# Side-chain replacements in an antibody against a bacterial ferredoxin-type protein

The target is a bacterial 4Fe-4S ferredoxin-type domain-containing protein, and the sequence shown may be just one domain of it.

Target sequence: MVMKKFPKITINEQWCKSCEICVEFCPKKVFDMGRFYPVVARPEDCIDCKLCEKLCPDFAITVTSPKET

The binder is an antibody Fv, made of heavy and light variable domains.

Starting design: VH: QVQLVQSGAEVKKPGSSVKVSCKASGGNFRRRNIHWVRQAPGQGLEWMGIIVPMVGFAYYNQRFKGRVTITADESTSTAYMELSSLRSEDTAVYYCARTIGLSRYYRNGFVWGQGTLVTVSS VL: DIVMTQTPLSLSVTPGQPASISCRSSQSLLLSDGISLLHWYLQKPGQSPQLLIYEGSNRYSGVPDRFSGSGSGTDFTLKISRVEAEDVGVYYCMQAWQVERTFGQGTKLEIK

In silico complex, binder last:
């Protein structure tokens, strides 16, 4: 059995200004937009591309690559 | 109950530019992305680009290659699309559209403005 | 770009009869949680497009229940259980998987 590993995605809700760039531009559609900030709806689909980190104008998203165990 | 009201029809000469406005009412203008789509007479729908009004970020269909510029003015809740170097094949109805925000997740369906006819002729 | 293919491109229907329109995408539009990013519009003569069905099967506000959407992934169907005169126009499907939205060619519905 192999544990499925995928990146950890953290959203700083205080910094996020709800621009929706991460929702719209994620190539794997990992995010949905909640009422005030995005929701990490499909974290298992994340490919660790870090596009959301790079594009976020408020630096509110952090993507941490999975650890080896 | 989102409404998008566009500027009126325009007649333009080849080589000139046109700037179409799209005023949004209802909801938070900064938090609703605006798309632009055109339709030549008797033809289908062609996506032109998107503006993220909160930060002024725009992204374009590459087939327009710098002929299109999309902007937003938050103080008037108005988006703009400018198409330069006009040709006769740019004759079309130009629509602005915004996504709906229904249900438990973000939704990407469009609600459309009334359309703006741009006629390019000599 | 994701290519959207509609069939038929034209449809003539006797009032009160059912109608069915197919839309096929060149790539799956299915999210891992079961939602398909496929939307249907009606453009009535002289009007802008109006949203009918979002995410494959959900009727938009004010859309009569004679309209229904089905399908998932790459293959989608719009059905009208009993066509009425007000249903005349061109029907479009649209994918929202990519930022670059693409549309089917349209299906023109006419009354016989």
């Amino acid at each position: 059995m192999v544990m499925k590993k995928f990146p950890k995605i953290t959203i700083n809700e205080q910094w996020c200004k709800s621009c929706e760039i991460c929702v719209e531009f994620c190539p794997k559609k990992v995010f949905d937009m909640g009422r005030f900030y995005p929701v990490v709806a499909r974290p298992e689909d994340c490919i660790d591309c870090k596009l959301c980190e790079k594009l976020c104008p408020d630096f509110a998203i952090t993507v941490t690559s999975p650890k080896e165990t | 109950q989102v409404q998008l009201v566009q500027s009126g029809a325009e007649v333009k000469k080849p080589g000139s530019s046109v700037k179409v406005s799209c005023k949004a009412s209802g909801g938070n203008f900064r938090r609703r992305n605006i798309h632009w789509v055109r339709q030549a007479p008797g033809q289908g729908l062609e996506w032109m680009g998107i503006i993220v009004p909160m930060v002024g970020f725009a992204y374009y269909n590459q087939r327009f290659k710098g002929r299109v510029t999309i902007t937003a003015d938050e103080s008037t809740s108005t988006a703009y699309m400018e198409l330069s170097s006009l040709r006769s094949e740019d004759t079309a109805v130009y629509y602005c559209a915004r996504t709906i925000g229904l249900s438990r997740y973000y939704r990407n369906g469009f609600v459309w403005g009334q359309g703006t006819l741009v006629t390019v002729s000599s | 770009d994701i290519v959207m293919t509609q069939t038929p491109l034209s449809l003539s229907v006797t009032p009160g009869q059912p109608a069915s329109i197919s839309c096929r995408s060149s790539q799956s539009l299915l999210l891992s949680d079961g939602i398909s990013l496929l939307h249907w519009y009606l453009q009535k003569p002289g009007q802008s497009p109006q949203l009918l069905i979002y995410e494959g099967s959900n009727r938009y506000s004010g859309v009569p229940d004679r309209f229904s959407g089905s399908g998932s992934g790459t293959d989608f169907t719009l059905k009208i259980s009993r066509v009425e005169a007000e249903d005349v126009g061109v029907y479009y499907c649209m994918q929202a998987w990519q930022v670059e939205r693409t549309f089917g060619q349209g299906t023109k519905l006419e009354i016989k």

The site on the target includes helical residues (Ile21, Glu24, Phe25, Glu44, Asp45), strand residues (Asp32, Met33) and loop residues (Lys17 to Glu20, Pro27 to Lys29, Gly34, Arg42, Pro57). Every structure and every effect on binding described here is computed rather than measured.

Binder residues carry H: for the heavy chain or L: for the light chain, and target residues have no prefix. Numbering runs sequentially along each chain and follows no antibody scheme. Each step makes a replacement in the parent, meaning the best design so far.

## Step 1. H:p.Tyr59Trp

Q: Does the H:p.Tyr59Trp variant bind the target more tightly than the parent?

A: No, predicted binding is weaker, so the parent stays. In CDR-H2, H:Tyr59 rests against Phe25 on a target helix. The larger tryptophan ring may fit poorly there, but the variant cannot be placed reliably on the target, so this is conjecture.

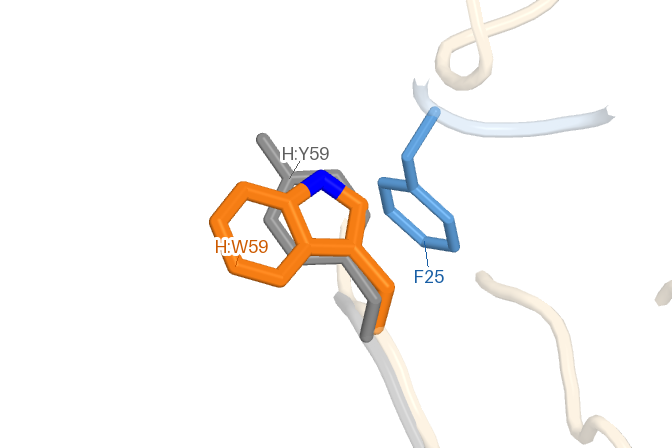
H:p.Tyr59Trp is overlaid on the parent's pose near Phe25, with the old side chain gray, the new one orange and the target blue. Only one of the repeated predictions is pictured each time, with dashes for its possible hydrogen bonds; the text counts only contacts that most of the models share.

## Step 2. H:p.Tyr106Phe

Q: Is H:p.Tyr106Phe likely to make the binder stickier?

A: No, it is predicted to be less sticky and is set aside. H:Tyr106 in CDR-H3 hydrogen-bonds to Glu20 and lies against Glu20, Val23 and Met33. Phenylalanine keeps the ring but lacks the hydroxyl, which suggests that a polar group matters here. The variant's own pose is too uncertain to confirm this.

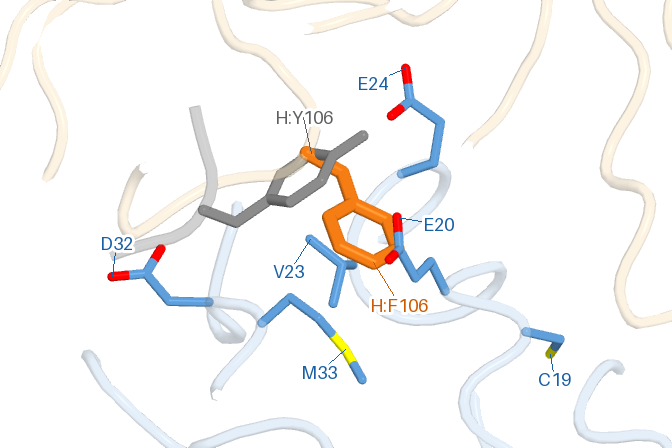
H:p.Tyr106Phe is overlaid on the parent's pose near Glu20, Val23, Asp32 and Met33.

## Step 3. L:p.Trp97Phe

Q: Can I order L:p.Trp97Phe without worrying about losing binding?

A: No, binding is expected to drop, and tryptophan stays. L:Trp97 in CDR-L3 presses against Lys29 and hydrogen-bonds to it through the binder's backbone. A smaller ring might cover the lysine less well, though there is no dependable model of the new contacts.

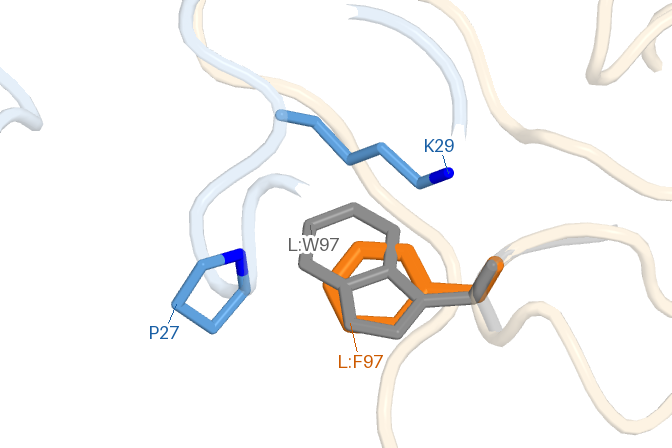
L:p.Trp97Phe is overlaid on the parent's pose beside Pro27 and Lys29.

## Step 4. L:p.Ala96Gln

Q: I'm worried L:p.Ala96Gln might wreck binding. Should I be?

A: No, it is predicted to enhance binding, and this variant becomes the parent. Alanine and glutamine alike only graze Lys29 from this CDR-L3 position. Elsewhere, packing is lost between H:Tyr106 and Val23, L:Asp33 and Arg42, and L:Val99 and Glu24. The contacts do not explain the gain.

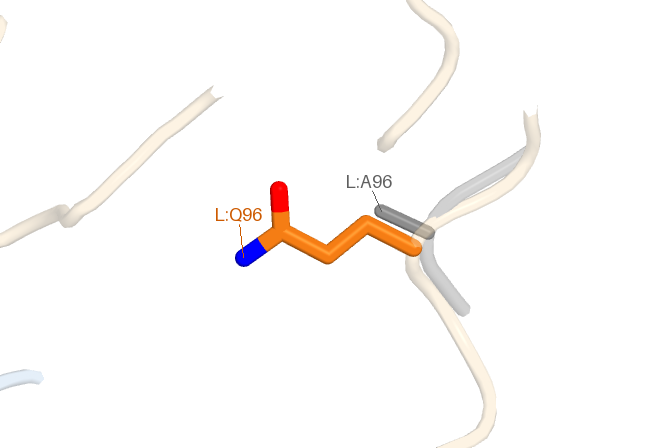
L:p.Ala96Gln is shown with no target residue close enough to draw.

## Step 5. L:p.Ser32Ala

Q: Does L:p.Ser32Ala give tighter binding than the parent?

A: No, computed binding is weaker, so serine is retained. L:Ser32 in CDR-L1 hydrogen-bonds to Asp45. Alanine has no hydroxyl to offer that carboxylate and touches Arg42 instead, apparently a poor exchange.

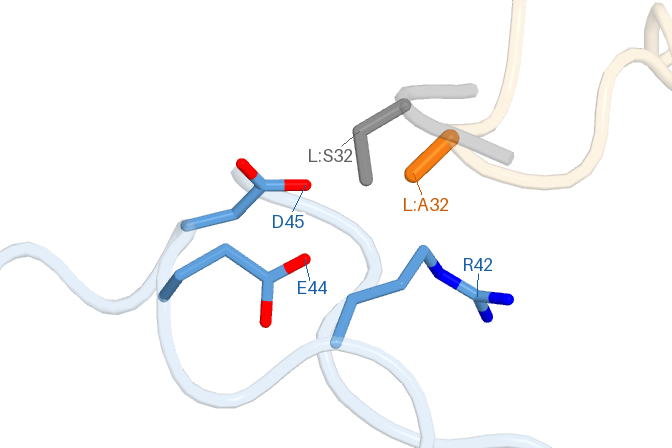
L:p.Ser32Ala is shown with Arg42, Glu44 and Asp45.

## Step 6. H:p.Tyr105Arg

Q: Is the binder likely to be stickier with H:p.Tyr105Arg?

A: No, predicted binding is about the same, and the parent stands. H:Tyr105 in CDR-H3 contacts Asp32 and Val39, while its backbone hydrogen-bonds to that of Met33. Arginine gives up Val39 but keeps the rest. A bond between backbones needs no particular side chain, which may explain the tolerance.

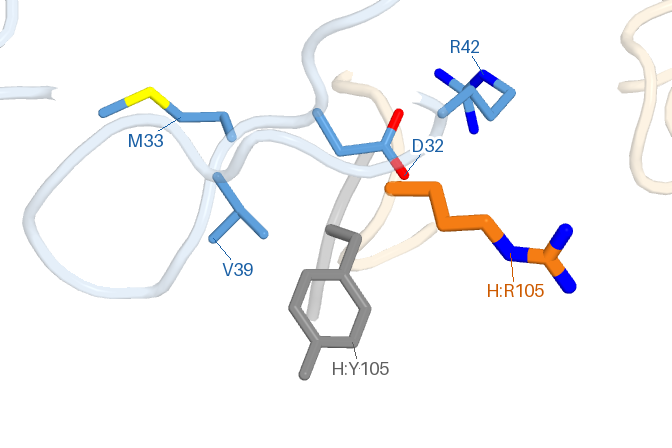
H:p.Tyr105Arg is shown with Asp32, Met33, Val39 and Arg42.

## Step 7. L:p.Val99Thr

Q: Can I order L:p.Val99Thr without risking binding?

A: Yes, binding is expected to hold steady, though the replacement is not carried forward. L:Val99 in CDR-L3 sits against Phe25. Threonine, similar in shape, keeps that contact, touches Glu24 and hydrogen-bonds to its backbone. H:Met54 also picks up Ser18. The new bond may only repay the cost of taking a hydroxyl out of water.

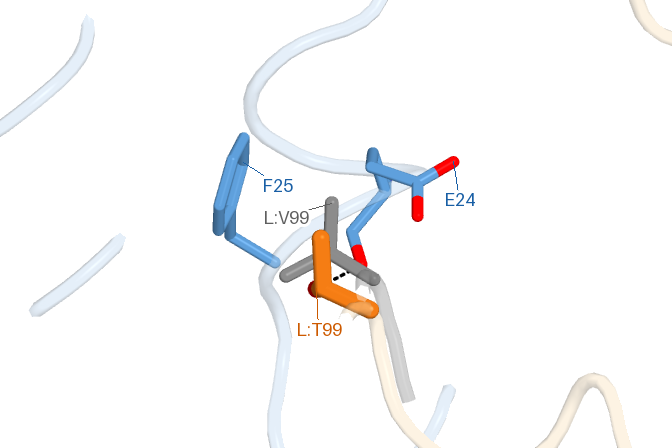
L:p.Val99Thr is shown beside Glu24 and Phe25.

## Step 8. H:p.Tyr106His

Q: Should I worry that H:p.Tyr106His might wreck binding?

A: No, it seems to leave modelled binding alone, and the parent is unchanged. In this parent, H:Tyr106 leans on Asp32 and hydrogen-bonds to Asp32 and Arg42, a shift from its starting arrangement. Histidine instead bonds to Glu20 and touches Met33. One set of polar contacts appears to substitute for the other, an option phenylalanine lacks.

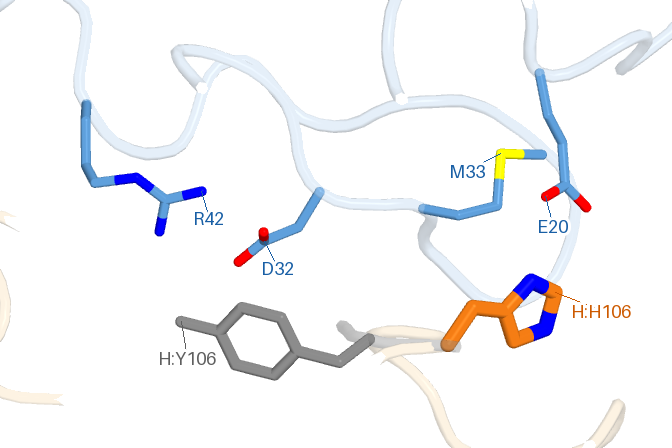
H:p.Tyr106His is shown with Glu20, Asp32, Met33 and Arg42.

## Step 9. L:p.Leu37Ser

Q: Does the L:p.Leu37Ser variant hold the target more tightly than the parent?

A: No, its predicted hold is weaker, so leucine stays. L:Leu37 in CDR-L1 lies against Lys29, which the shorter serine hardly reaches. The backbone hydrogen bond to Lys29 passes from L:Trp97 to L:Gln96, and L:Ser32 gains a bond to Glu44. Lysine has a long hydrocarbon stem, and losing nonpolar cover for it plausibly outweighs these adjustments.

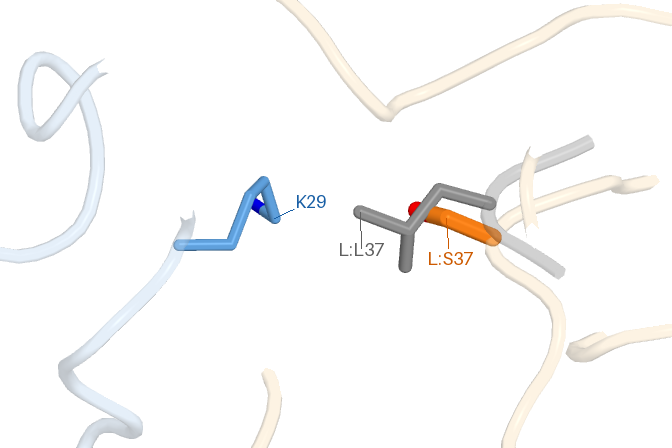
L:p.Leu37Ser is shown beside Lys29.

## Step 10. H:p.Tyr106Lys

Q: Is H:p.Tyr106Lys likely to make the binder stickier?

A: Yes, it is predicted to be stickier and becomes the parent. Lysine trades tyrosine's hydrogen bonds to Asp32 and Arg42 for a salt bridge to Asp32, against which it still lies. Neighbouring H:Tyr105 gains contact with Met33 and Gly34. Pairing with the acidic residue seems to be worth more than any repulsion from nearby Arg42.

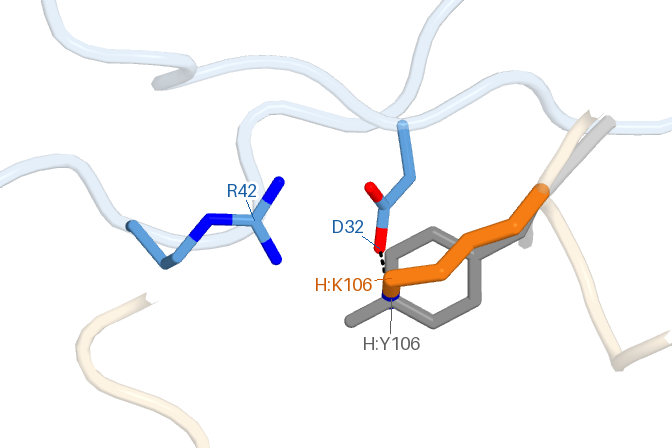
H:p.Tyr106Lys is shown with Asp32 and Arg42.

## Step 11. L:p.Gln96Ala

Q: Can I order L:p.Gln96Ala and expect to keep binding?

A: No, predicted binding drops sharply, so glutamine stays. Either residue makes only glancing contact with Lys29. The result agrees with step 4, and again the contacts give no reason. Glutamine might support the shape of CDR-L3 or adjacent loops, but that is speculation.

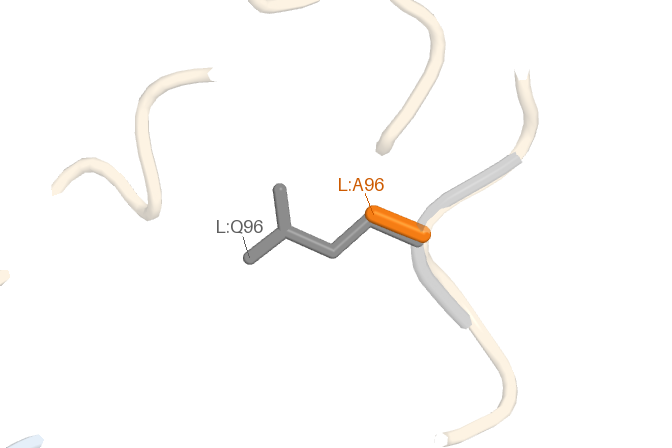
L:p.Gln96Ala is shown with no target residue near enough to include.

## Step 12. L:p.Leu31Tyr

Q: I'm worried L:p.Leu31Tyr might spoil binding. Should I be?

A: Yes, binding is predicted to worsen greatly, and the parent stands. L:Leu31 in CDR-L1 nestles against Lys29 and Arg42. A long, rigid tyrosine may not fit that space, although the variant yields no trustworthy pose in which to check.

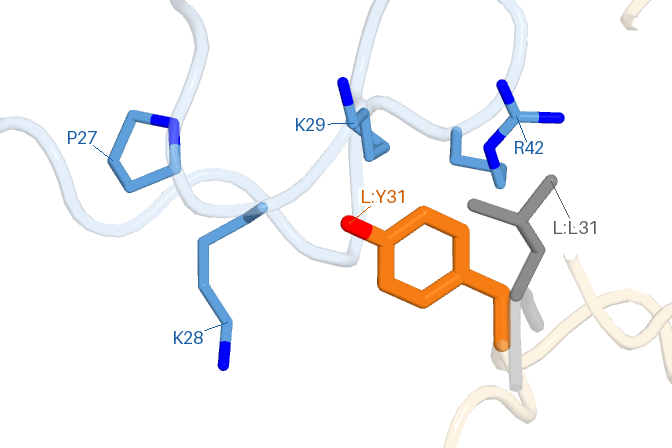
L:p.Leu31Tyr is shown with Pro27, Lys28, Lys29 and Arg42.

## Step 13. H:p.Gly101Arg

Q: Does the H:p.Gly101Arg variant bind more tightly than the parent?

A: Yes, computed binding is tighter, making this the new parent. H:Gly101 in CDR-H3 has no lasting contact with the target, whereas arginine hydrogen-bonds to the backbone of Met33 and Gly34. Its long reach and hydrogen-bond donors suit backbone carbonyls. That probably outweighs the packing lost between H:Ile50 and Glu24 and between H:Tyr105 and Met33.

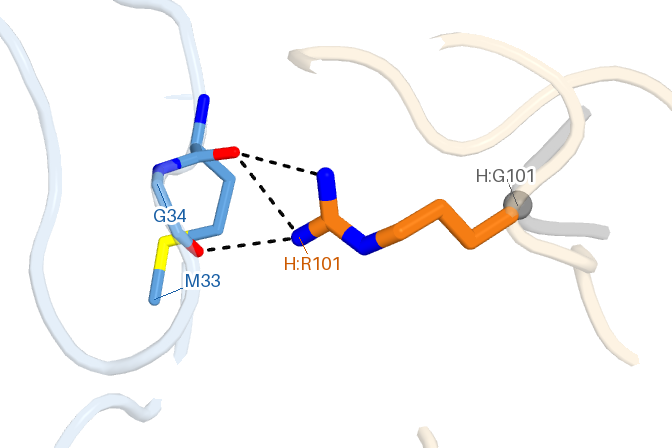
H:p.Gly101Arg is shown with Met33 and Gly34.

## Step 14. H:p.Val52Asp

Q: Is H:p.Val52Asp likely to give a stickier binder?

A: No, it is predicted to be far less sticky, so valine remains. H:Val52 in CDR-H2 sits against Cys19 and Ile21, and so does aspartate. H:Ile50 regains Glu24, but H:Asn33 loses its hydrogen bond to the Cys19 backbone. The likely problem is a charge placed against nonpolar neighbours with nothing to balance it.

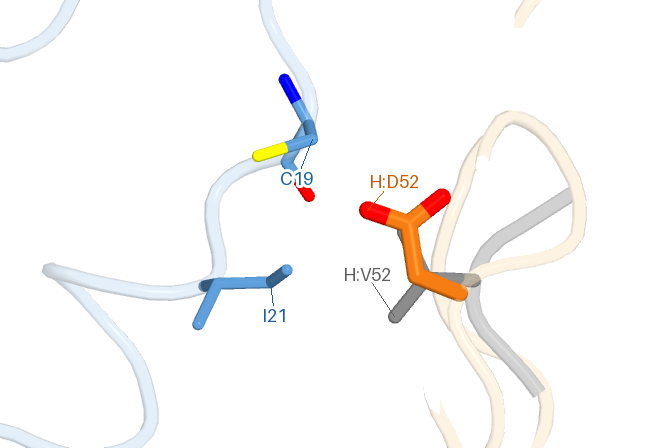
H:p.Val52Asp is shown beside Cys19 and Ile21.

## Step 15. H:p.Tyr59Arg

Q: Can I order H:p.Tyr59Arg without fear of losing binding?

A: No, binding is expected to fall, and tyrosine is kept. Arginine still touches Phe25, and packing is added between H:Ile50 and Glu24, L:Val99 and Glu24, and H:Met54 and Ser18. However, H:Asn33 loses its bond to the Cys19 backbone. Together with step 1, this suggests that Phe25 favors an uncharged ring of tyrosine's size.

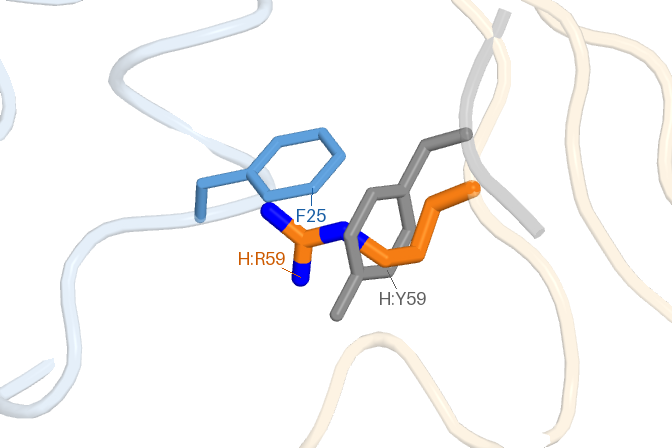
H:p.Tyr59Arg is shown beside Phe25.

## Step 16. L:p.Asp33Glu

Q: Should I worry that L:p.Asp33Glu might ruin binding?

A: No, predicted binding is essentially unchanged, and the parent stays. L:Asp33 in CDR-L1 forms a salt bridge with Arg42 while sitting near the target's like-charged Asp32. Glutamate keeps this arrangement and adds packing against Arg42, while L:Ser32 gains a hydrogen bond to Glu44. The unchanged balance of charges may matter more than side-chain length.

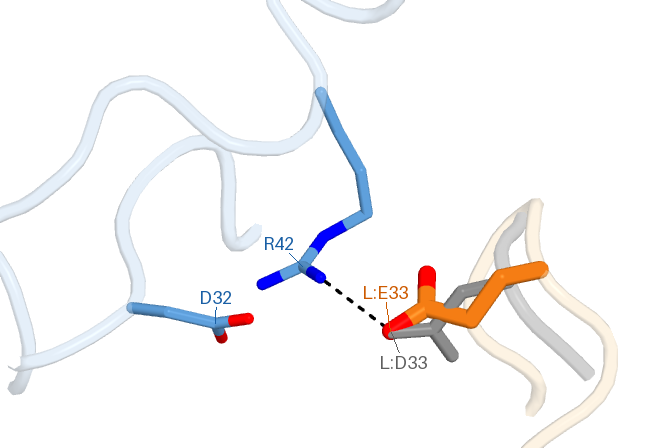
L:p.Asp33Glu is shown with Asp32 and Arg42.

## Step 17. L:p.Trp97Phe

Q: Does L:p.Trp97Phe tighten binding in the current parent?

A: No, modelled binding is about the same, so tryptophan remains. L:Trp97 now contacts Lys28 and Lys29, hydrogen-bonds to the Pro27 backbone and uses its own backbone to bond to Lys29. Phenylalanine keeps only the packing against Lys29.

Gains elsewhere may compensate: H:Ile50 meets Glu24, H:Met54 meets Ser18, and L:Ser32 bonds to Glu44. The same replacement lowers predicted binding in step 3, so its cost appears to depend on the rest of the interface.

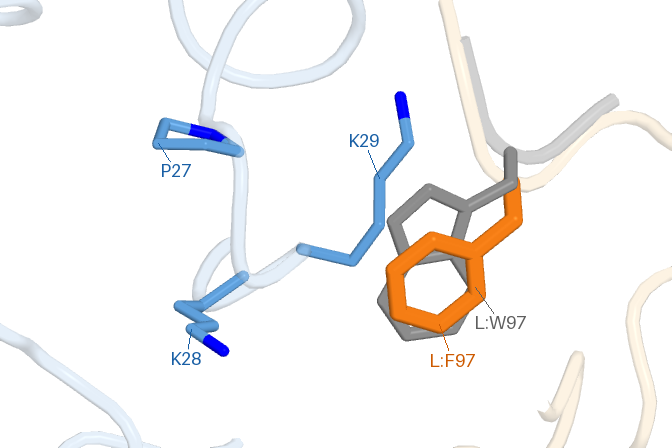
L:p.Trp97Phe is shown with Pro27, Lys28 and Lys29.

## Step 18. L:p.Arg101Gly

Q: Is L:p.Arg101Gly likely to make the binder stickier?

A: No, it is predicted to be much less sticky and is set aside. L:Arg101 in CDR-L3 forms a salt bridge with Glu24, while glycine makes no consistent target contact.

The heavy chain's contacts shift too. H:Asn33 switches its hydrogen bond from the Cys19 backbone to Glu24. H:Arg101 gives up its bonds to the Met33 and Gly34 backbone for a salt bridge to Glu20 and packing against Met33. The bridge to Glu24 may therefore help align the wider interface.

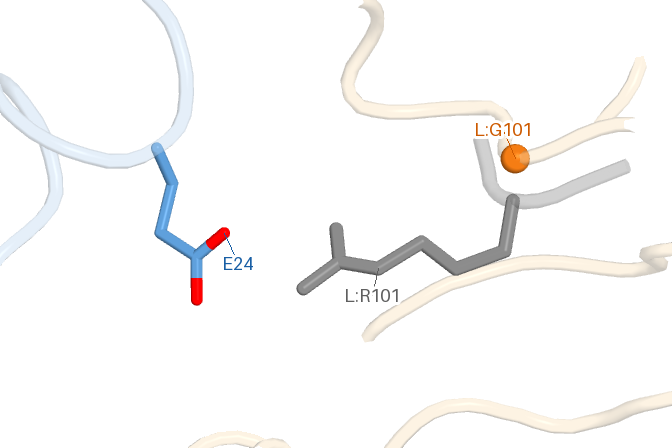
L:p.Arg101Gly is shown beside Glu24.

## The best design and what the target favors

The best design of the series is the parent from step 13, carrying L:p.Ala96Gln, H:p.Tyr106Lys and H:p.Gly101Arg. Its predicted binding is far better than that of the starting design, and its interface is modelled with moderate confidence.

Final design: VH: QVQLVQSGAEVKKPGSSVKVSCKASGGNFRRRNIHWVRQAPGQGLEWMGIIVPMVGFAYYNQRFKGRVTITADESTSTAYMELSSLRSEDTAVYYCARTIRLSRYKRNGFVWGQGTLVTVSS VL: DIVMTQTPLSLSVTPGQPASISCRSSQSLLLSDGISLLHWYLQKPGQSPQLLIYEGSNRYSGVPDRFSGSGSGTDFTLKISRVEAEDVGVYYCMQQWQVERTFGQGTKLEIK

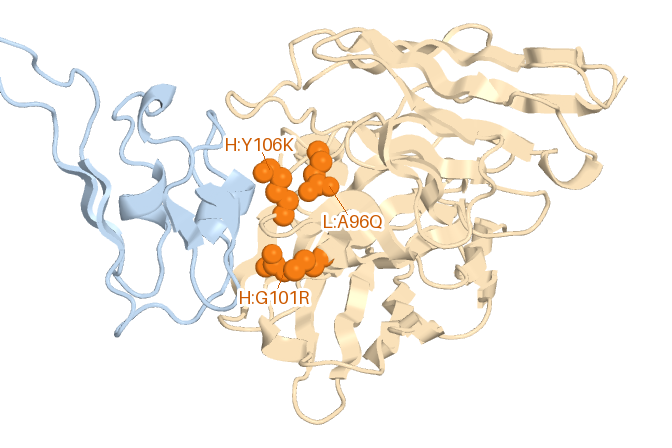
The whole final complex is shown with the target pale blue, the binder pale orange and the side chains that differ from the start as orange spheres.

The predictions favor long, positively charged side chains facing the target's acidic residues and accessible backbone. L:Arg101 pairs with Glu24, H:Lys106 pairs with Asp32, and H:Arg101 reaches the backbone of Met33 and Gly34. H:Arg107 also pairs with Glu20, though no step tests it. Other polar contacts include the L:Ser32 hydroxyl at Asp45, H:Asn33 at the Cys19 backbone, and L:Asp33 at Arg42, where glutamate serves about equally well.

For packing, they favor nonpolar H:Val52 against Cys19 and Ile21, aromatic H:Tyr59 against Phe25, and L:Leu31 and L:Leu37 around Lys29. They also favor L:Gln96, despite its minimal target contact. There is some latitude for arginine at H:Tyr105, threonine at L:Val99 and, in the final design though not the starting one, phenylalanine at L:Trp97.

The predictions argue most strongly against putting a negative charge at H:Val52, placing a bulky ring at L:Leu31, or stripping back the side chain of L:Gln96 or L:Arg101. They also disfavor removing the L:Ser32 hydroxyl, shortening L:Leu37 to serine, or leaving heavy-chain position 106 without a polar group.